# A nanobody against the HicB antitoxin of *Ligilactobacillus salivarius*

The starting design is a nanobody that rests all three of its CDR loops on a HicB family antitoxin from a type II toxin-antitoxin system.

Target sequence: MNKLLRYKDYLGTVEYSLNDKVFFGEVLGIKSLLSYQGNTIEELEEDFKETVEDYLELCNRKKWDPEKTVLCQKGLMPKF

Starting nanobody: QVQLQESGGGLVQAGGSLRLSCAASGHLSSSWIMGWFRQAPGKEREFVGAISLFGGTTSYADSVKDRFTISRDNAKNTVYLEMNNLKPEDTAVYYCAAYIAVDGDPSSESNYDYWGQGTQVTVSS

This is the structural model for those sequences.
Amino acid sequence: MNKLLRYKDYLGTVEYSLNDKVFFGEVLGIKSLLSYQGNTIEELEEDFKETVEDYLELCNRKKWDPEKTVLCQKGLMPKF
Amino acid sequence: QVQLQESGGGLVQAGGSLRLSCAASGHLSSSWIMGWFRQAPGKEREFVGAISLFGGTTSYADSVKDRFTISRDNAKNTVYLEMNNLKPEDTAVYYCAAYIAVDGDPSSESNYDYWGQGTQVTVSS
């Protein structure tokens, strides 16, 4: 549980790059490869939340039904 | 909603330099690709270069490689196109464009969801 970020109905990974000395991750359960990064965990969390908001805004603009991360997690169902 | 606004276009002599800016109307997360395209009169719009806001990786069309540089500000809401050693064939309307995703071919204009209005660059001999 403590290895994933959560914001709204989305989960994201948390990883650290030794070569680049930066935290990074990607949003799970959507076709688009949405990545985020930060020099601290706090910056990483903020970038993750902004990434989810940007994705939702794009979907709203395009009138797409947003893909949901939580369909891959038992007991967590996205609201449509 | 993200809106893009180019600035910095104008008239410049061959061999000169010019710096274009593309300002986004909101804060952009690291998941964005920002690209530059250009269209000369009577020609199709062509790729100039792009930058990933994830890690800052850049790519360029062969015709501008070594002369043009793409960079971004610390707030990640403005991207720059620095054009050096300009030639008359660089005369065009320059467009800023963007899309959300780290994958995909940044040289393919069909991947870009947001476009600016364009700024004219004219290089005189």

Numbering runs sequentially along each chain and follows no antibody scheme. Target residues are labelled as such, and all others belong to the nanobody. Every structure and effect described here comes from computation, not from experiment.

CDR1 lies along an acidic helical face, where H27 hydrogen-bonds to target E50, S29 to target T51 and D54, S30 to target D47, and W32 to target D54. In CDR2, F54 covers the target strand residues F24, S35, Y36 and Q37. CDR3 places I100 against target D54 and L58, V102 and D103 against target L33, and D113 and Y114 near target L58, R61 and K62. Each mutant is compared with its parent, the best design so far.

## 1. F54G, Y114F

F54G strips away the ring that covers the target strands, while Y114F removes the hydroxyl from a residue resting on target L58 and R61. The pair is predicted to destabilize the complex. No reliable binding pose emerges. Losing a whole ring seems the likelier cause, though the substitutions are not tested separately.

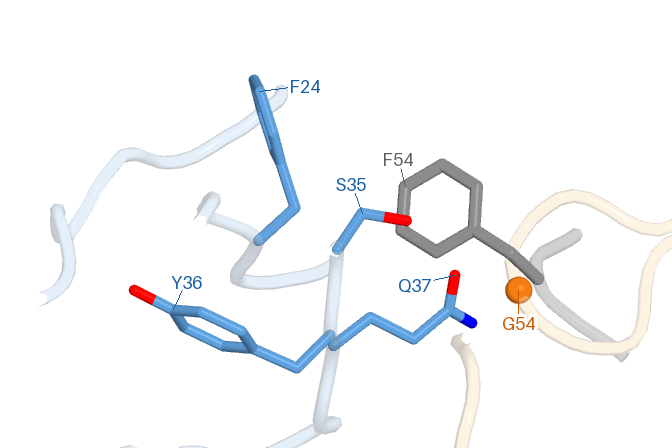
F54G beside target F24, S35, Y36 and Q37, with the old side chain gray, the new residue orange and the target blue. Each close-up shows one of several predicted models, with close polar atoms joined by dashes; the text goes by what most predictions agree on, which may be fewer bonds.

## 2. S29K, W32L, F54Y, Y114D

S29 and W32 both hydrogen-bond to target D54, F54 lies on the strands, and Y114 meets target L58 and R61. Replacing them is predicted to diminish binding sharply, and the mutant's placement is uncertain. Leucine cannot donate the side-chain hydrogen bond that tryptophan does, which is one of several possible costs.

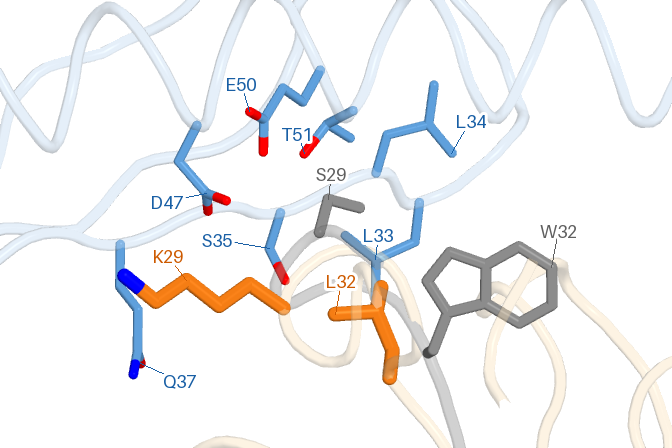
S29K and W32L with target L33, L34, D47, E50 and T51.

## 3. S29D, S30R, A101E, V102L

The two serines bond to the acidic helix, while A101 grazes target L33 and V102 leans on it. The model predicts a greatly destabilized complex, with no dependable pose. An aspartate at 29 would face target E50 and D54, so charge repulsion may contribute.

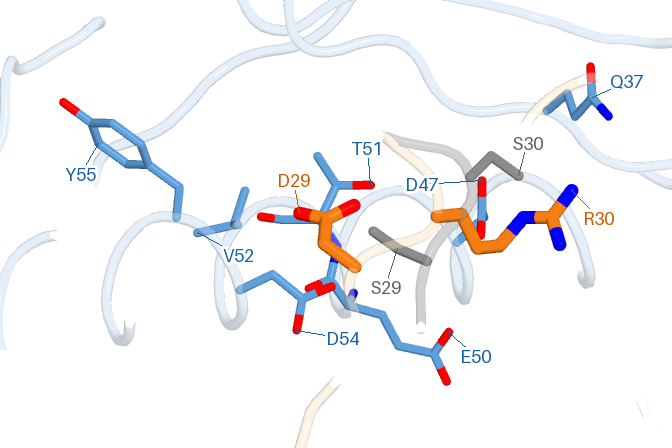
S30R and S29D, overlaid on the parent's pose, near target D47, E50, T51 and D54.

## 4. H27K, S30L, F54T, I100Y

These substitutions alter the hydrogen bonds from H27 to target E50 and S30 to target D47, the strand contact of F54, and the packing of I100 on target D54 and L58. Predicted binding diminishes. With no trustworthy pose and all three loops changed, the loss cannot be traced to one position.

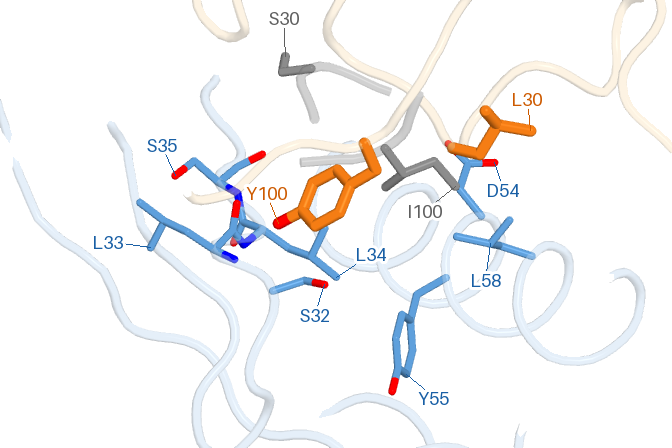
I100Y and S30L, overlaid on the parent's pose, among target L33, L34, D54, Y55 and L58.

## 5. H27K, S29V

H27 bonds to target E50, and S29 to target T51 and D54. Lysine and valine in their places are predicted to destabilize the complex, and the mutant finds no settled position. Lysine might seem suited to an acidic surface, but any attraction appears insufficient when paired with a branched residue at 29.

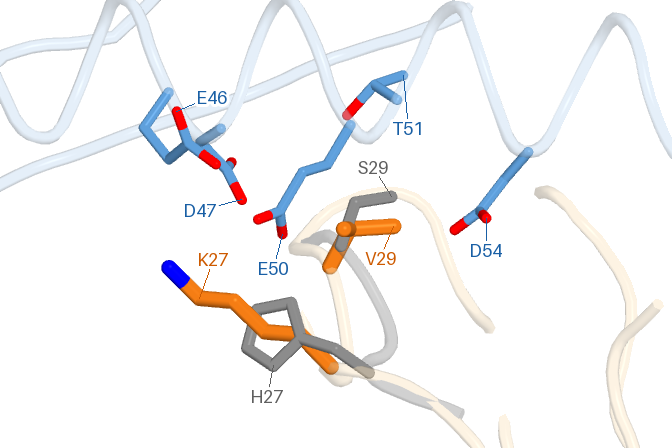
S29V and H27K facing target D47, E50, T51 and D54.

## 6. S30F, F54L, I100Y, D103G

In the parent, S30 bonds to target D47, F54 covers the strands, I100 meets the helix and D103 touches target L33. A large drop in binding is predicted. The pose is unresolved, but phenylalanine at 30 has no hydroxyl to offer the aspartate and may crowd it.

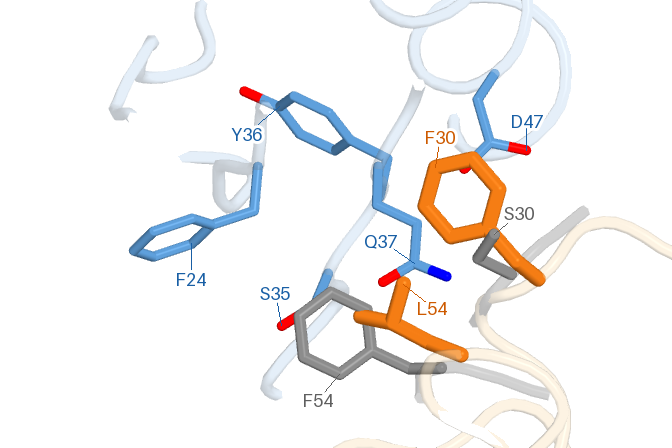
S30F and F54L, overlaid on the parent's pose, with target F24, Y36, Q37 and D47.

## 7. S31A, I100L, P106S

S31 brushes target L34, S35 and T51, I100 packs against target D54 and L58, and P106 has no lasting target contact. This mutant is predicted to stabilize the complex and becomes the parent.

L100 keeps the old contacts and also reaches target L34 and Y55. Leucine branches farther from the backbone than isoleucine, which may fit this largely hydrophobic patch better. A31 touches as lightly as the serine did, S106 stays clear, and V2 gains a backbone hydrogen bond to target E57. Position 100 offers the clearest explanation, although it is not isolated.

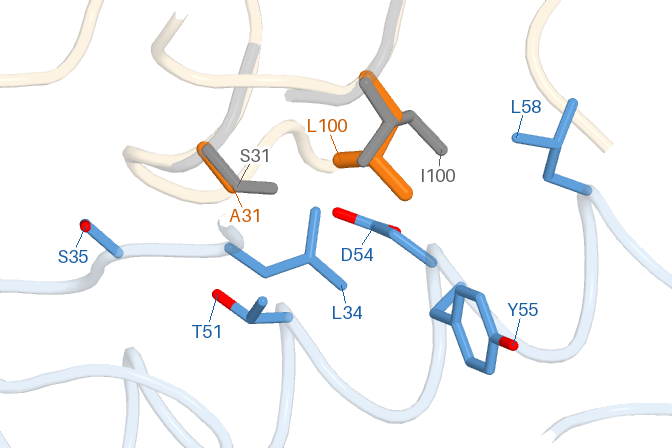
I100L and S31A with target L34, S35, T51, D54, Y55 and L58.

## 8. S29F, A31N, F54V, V102Y

S29 sits against the helix, A31 skims target L34 and S35, and F54 covers the strands. V102 now packs on target L33 and S35 and pairs its backbone with target L33. The substitutions are predicted to destabilize the complex severely, leaving no credible pose. Three of them add bulk close to the target, so crowding is plausible.

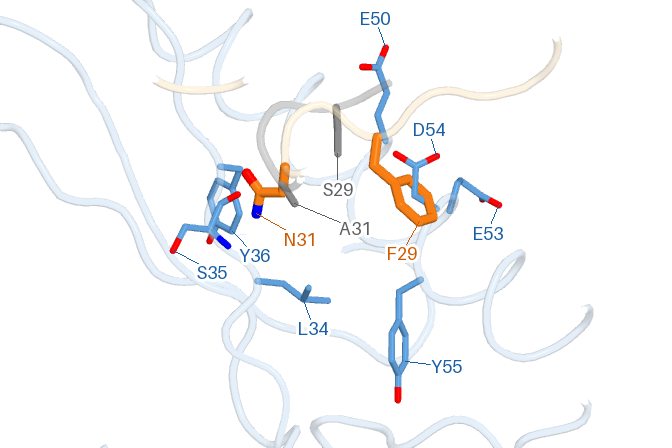
S29F and A31N, overlaid on the parent's pose, near target L34, S35, E50 and D54.

## 9. H27R, L28P, S30Q, Y114M

H27 and S30 bond to target E50 and D47, L28 lightly touches target D54, and Y114 rests on target L58 and R61. Binding is predicted to diminish greatly, and the model cannot place the mutant with confidence. Glutamine can form hydrogen bonds but may be too long here, and proline could bend CDR1 away from the helix.

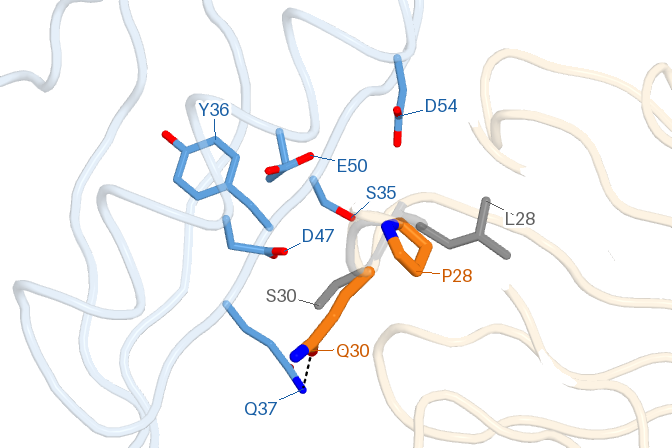
S30Q and L28P beside target Q37, D47, E50 and D54.

## 10. S29P, W32Y, S52R, D103Y

S29 bonds to target T51 and D54, W32 bonds to and packs against target D54, S52 makes no steady contact, and D103 touches target L33. Together these substitutions are predicted to boost binding, and all are carried forward.

P29 gives up the serine's hydrogen bonds but still packs on target E50 and T51, perhaps compensating by stiffening the loop. Y32 preserves both roles of the tryptophan, Y103 meets target W64, and R52 remains out of contact. Elsewhere, A31 forms a backbone-to-backbone hydrogen bond with target S35, while V102 gains a backbone bond to target S32 and packing on target L58. V2 loses its bond, and D113 no longer packs on target L58 and K62. The gain may reflect this broad resettling of the loops.

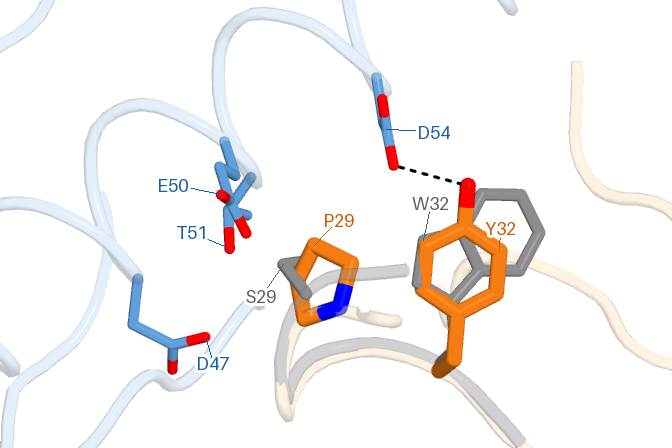
S29P and W32Y against target D47, E50, T51 and D54.

## 11. G104P, S110E

Neither G104 nor S110, both in CDR3, has a steady contact with the target. Their replacement is predicted to stabilize the complex, making this mutant the parent. The new residues also stay off the target, and V102 loses a contact with target W64, so the contacts do not explain the gain. Proline may help hold the loop in shape.

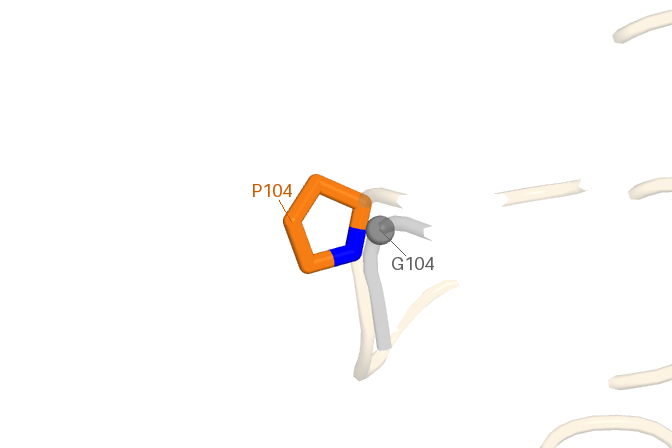
G104P, with no target residue close enough to be drawn.

## 12. S30A, Y32R, F54W

S30 and Y32 hydrogen-bond to target D47 and D54 respectively, and F54 lies across the strands. The computed result is a strongly destabilized complex without a reliable pose. The missing hydroxyl at 30, the lost ring at 32 and the larger ring at 54 could each contribute.

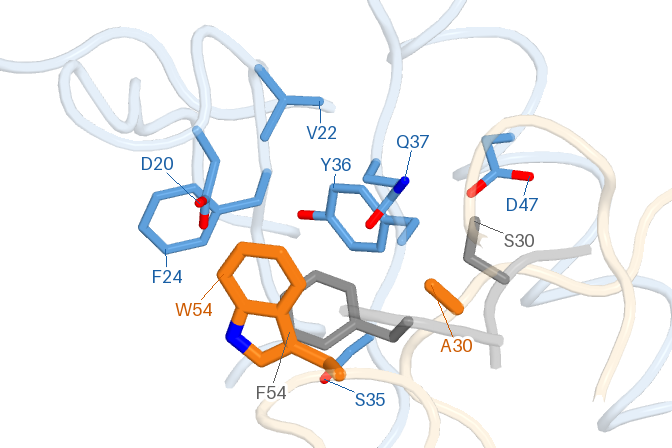
F54W and S30A near target F24, S35, Y36, Q37 and D47.

## 13. F54M, V102W

F54 spans target F24, S35, Y36 and Q37. V102 packs on target S32, Y55 and L58, with a backbone bond to target S32. This pair is predicted to diminish binding substantially.

M54 keeps most of the strand contacts but loses target F24. W102 retains the valine's contacts and adds target I30 and W64. Touching more residues therefore need not help: the indole may fit awkwardly, or the lost aromatic contact at 54 may outweigh it.

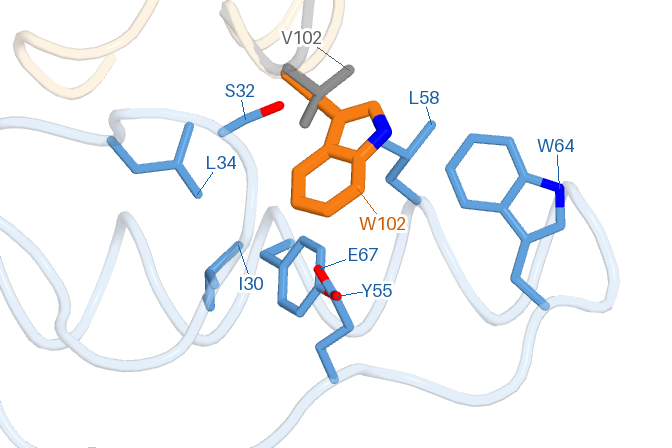
V102W among target I30, S32, Y55, L58 and W64.

## 14. S30Y, Y32I, F54Y, Y103W

S30 and Y32 bond to the helix aspartates, F54 sits on the strands, and Y103 now only grazes target W64. The mutant is predicted to destabilize the complex heavily, and its pose is undetermined. Isoleucine cannot hydrogen-bond to target D54 through its side chain, and tyrosine may be too large for position 30.

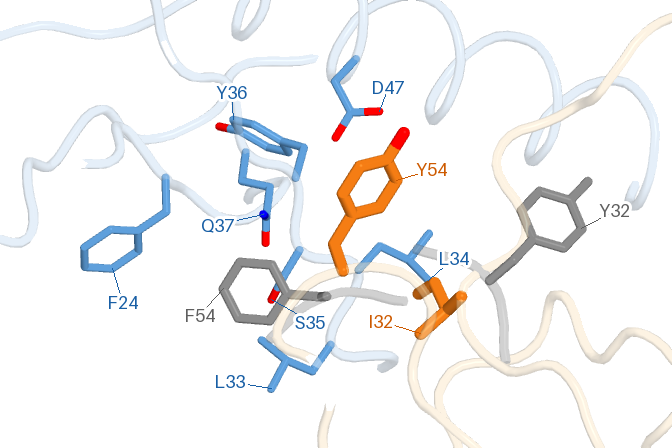
F54Y and Y32I, overlaid on the parent's pose, with target F24, L34, S35, Y36 and Q37.

## 15. P29Y, A31S, V102M

P29 packs on target E50 and T51, A31 packs on target L34 and pairs with the backbone of target S35, and V102 sits against target S32, Y55 and L58. Predicted binding falls steeply, with no convincing pose. Serine at 31 is compatible with the starting pose, which casts more suspicion on the larger residues at 29 and 102.

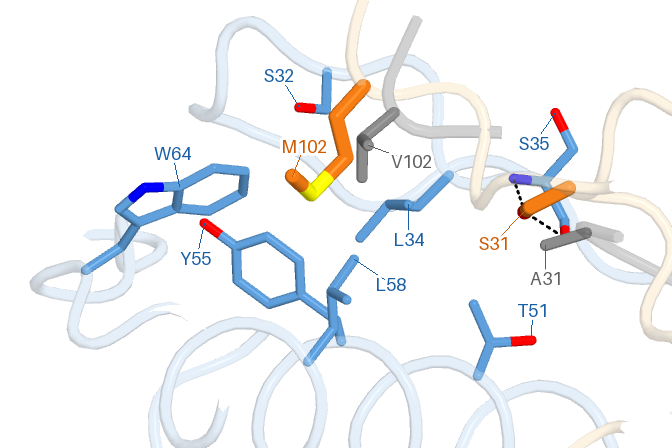
V102M and A31S with target S32, L34, S35, Y55 and L58.

## 16. P29S, S30G, Y99F, A101G

P29 and S30 contact the acidic helix, Y99 has no steady contact, and A101 brushes target S32, L33 and L34. These changes are predicted to destabilize the complex markedly.

S29 bonds to target T51 but does not pack on target E50, and G30 keeps only the backbone bond to target D47. F99 and G101 show unchanged contacts, while F54 loses target Y36 and V102 gains target W64. Removing a proline and adding two glycines probably loosens the loops as well.

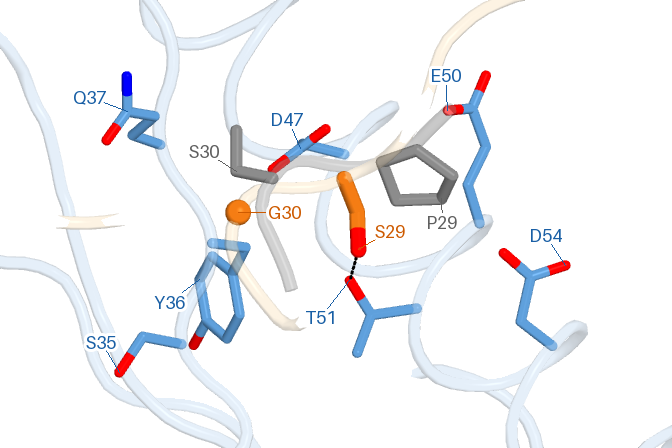
P29S and S30G beside target D47, E50, T51 and D54.

## 17. G55P, A101I

The backbone of G55 hydrogen-bonds to target Q37, and A101 skims target S32, L33 and L34. The two substitutions are predicted to diminish binding by a wide margin.

P55 loses the bond, possibly because proline lacks a backbone NH and restricts the turn, while I101 gains no contact. F54 slips off target Y36, D113 loses its salt bridge to target K62, and Y114 loses a hydrogen bond to target R61. Although V102 picks up target W64, the disturbance appears to spread across the interface.

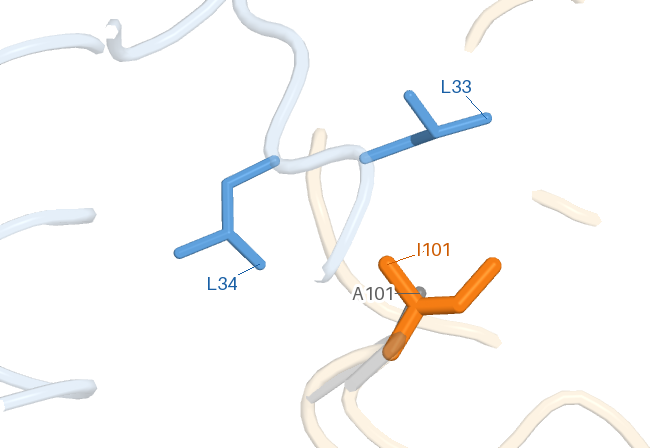
A101I next to target L33 and L34.

## 18. P29I, S30D

P29 rests on target E50 and T51, and S30 bonds to target D47. A large destabilization is predicted, and no clear pose remains. Aspartate at 30 would put a negative charge beside target D47, while isoleucine gives up the proline's rigidity.

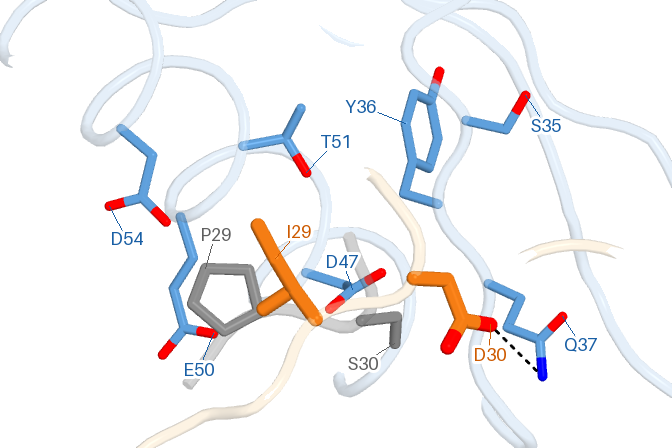
P29I and S30D facing target D47, E50, T51 and D54.

## 19. A31E, L100R, V102L, Y114Q

A31 and L100 both touch target L34. L100 and V102 share target Y55 and L58, and Y114 bonds to target R61. Replacing them is predicted to diminish binding drastically, and the mutant cannot be placed reliably. Burying charges at 31 and 100 against a largely hydrophobic patch is a likely penalty.

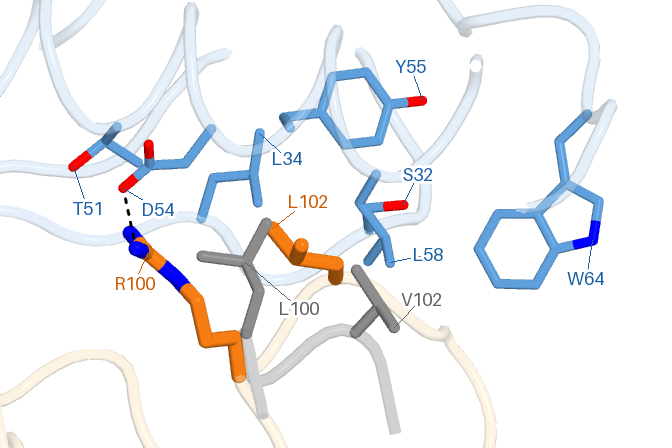
V102L and L100R among target S32, L34, D54, Y55 and L58.

## The final design and what the target favors

Mutant 11 is the best design, combining S31A, I100L and P106S with S29P, W32Y, S52R and D103Y, and then G104P and S110E. Its modelled interface is confident, and it is predicted to bind far better than the start.

Final nanobody: QVQLQESGGGLVQAGGSLRLSCAASGHLPSAYIMGWFRQAPGKEREFVGAIRLFGGTTSYADSVKDRFTISRDNAKNTVYLEMNNLKPEDTAVYYCAAYLAVYPDSSSEENYDYWGQGTQVTVSS

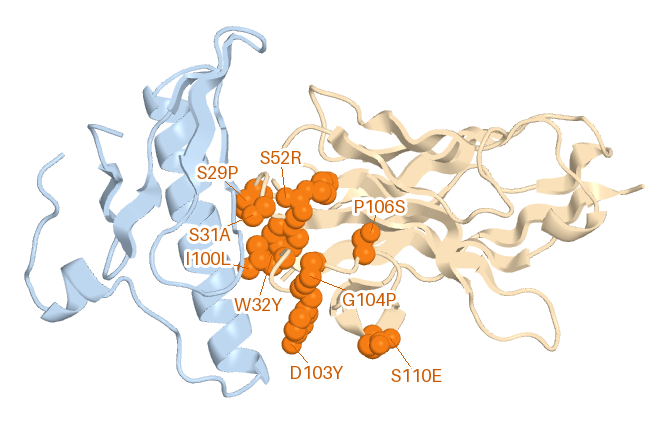
The final complex, with the target pale blue, the nanobody pale orange and the side chains that differ from the start as orange spheres.

Every mutant changes several residues, so preferences at single positions remain inferences. Along the acidic helix, the predictions favor uncharged hydrogen-bonding partners: H27 for target E50, a small hydroxyl at 30 for target D47, and an aromatic donor at 32 for target D54. Compact P29 fits against target E50 and T51.

On the strands, they favor a small residue at 31 that lets the backbone pair with target S35, phenylalanine at 54 reaching target F24 and Y36, and glycine at 55 bonding to target Q37. The patch around target L34, Y55 and L58 suits modest aliphatic side chains, L100 and V102. At the edge, D113 and Y114 supply polar partners for target K62 and R61.

The predictions argue against bulk or negative charge at 29 and 30, charge at 31 and 100, larger residues at 102, and loop changes that cost backbone hydrogen bonds to the target strands. Every mutant that replaces S30 or F54 is predicted to bind less well than its parent, making these the first residues to preserve.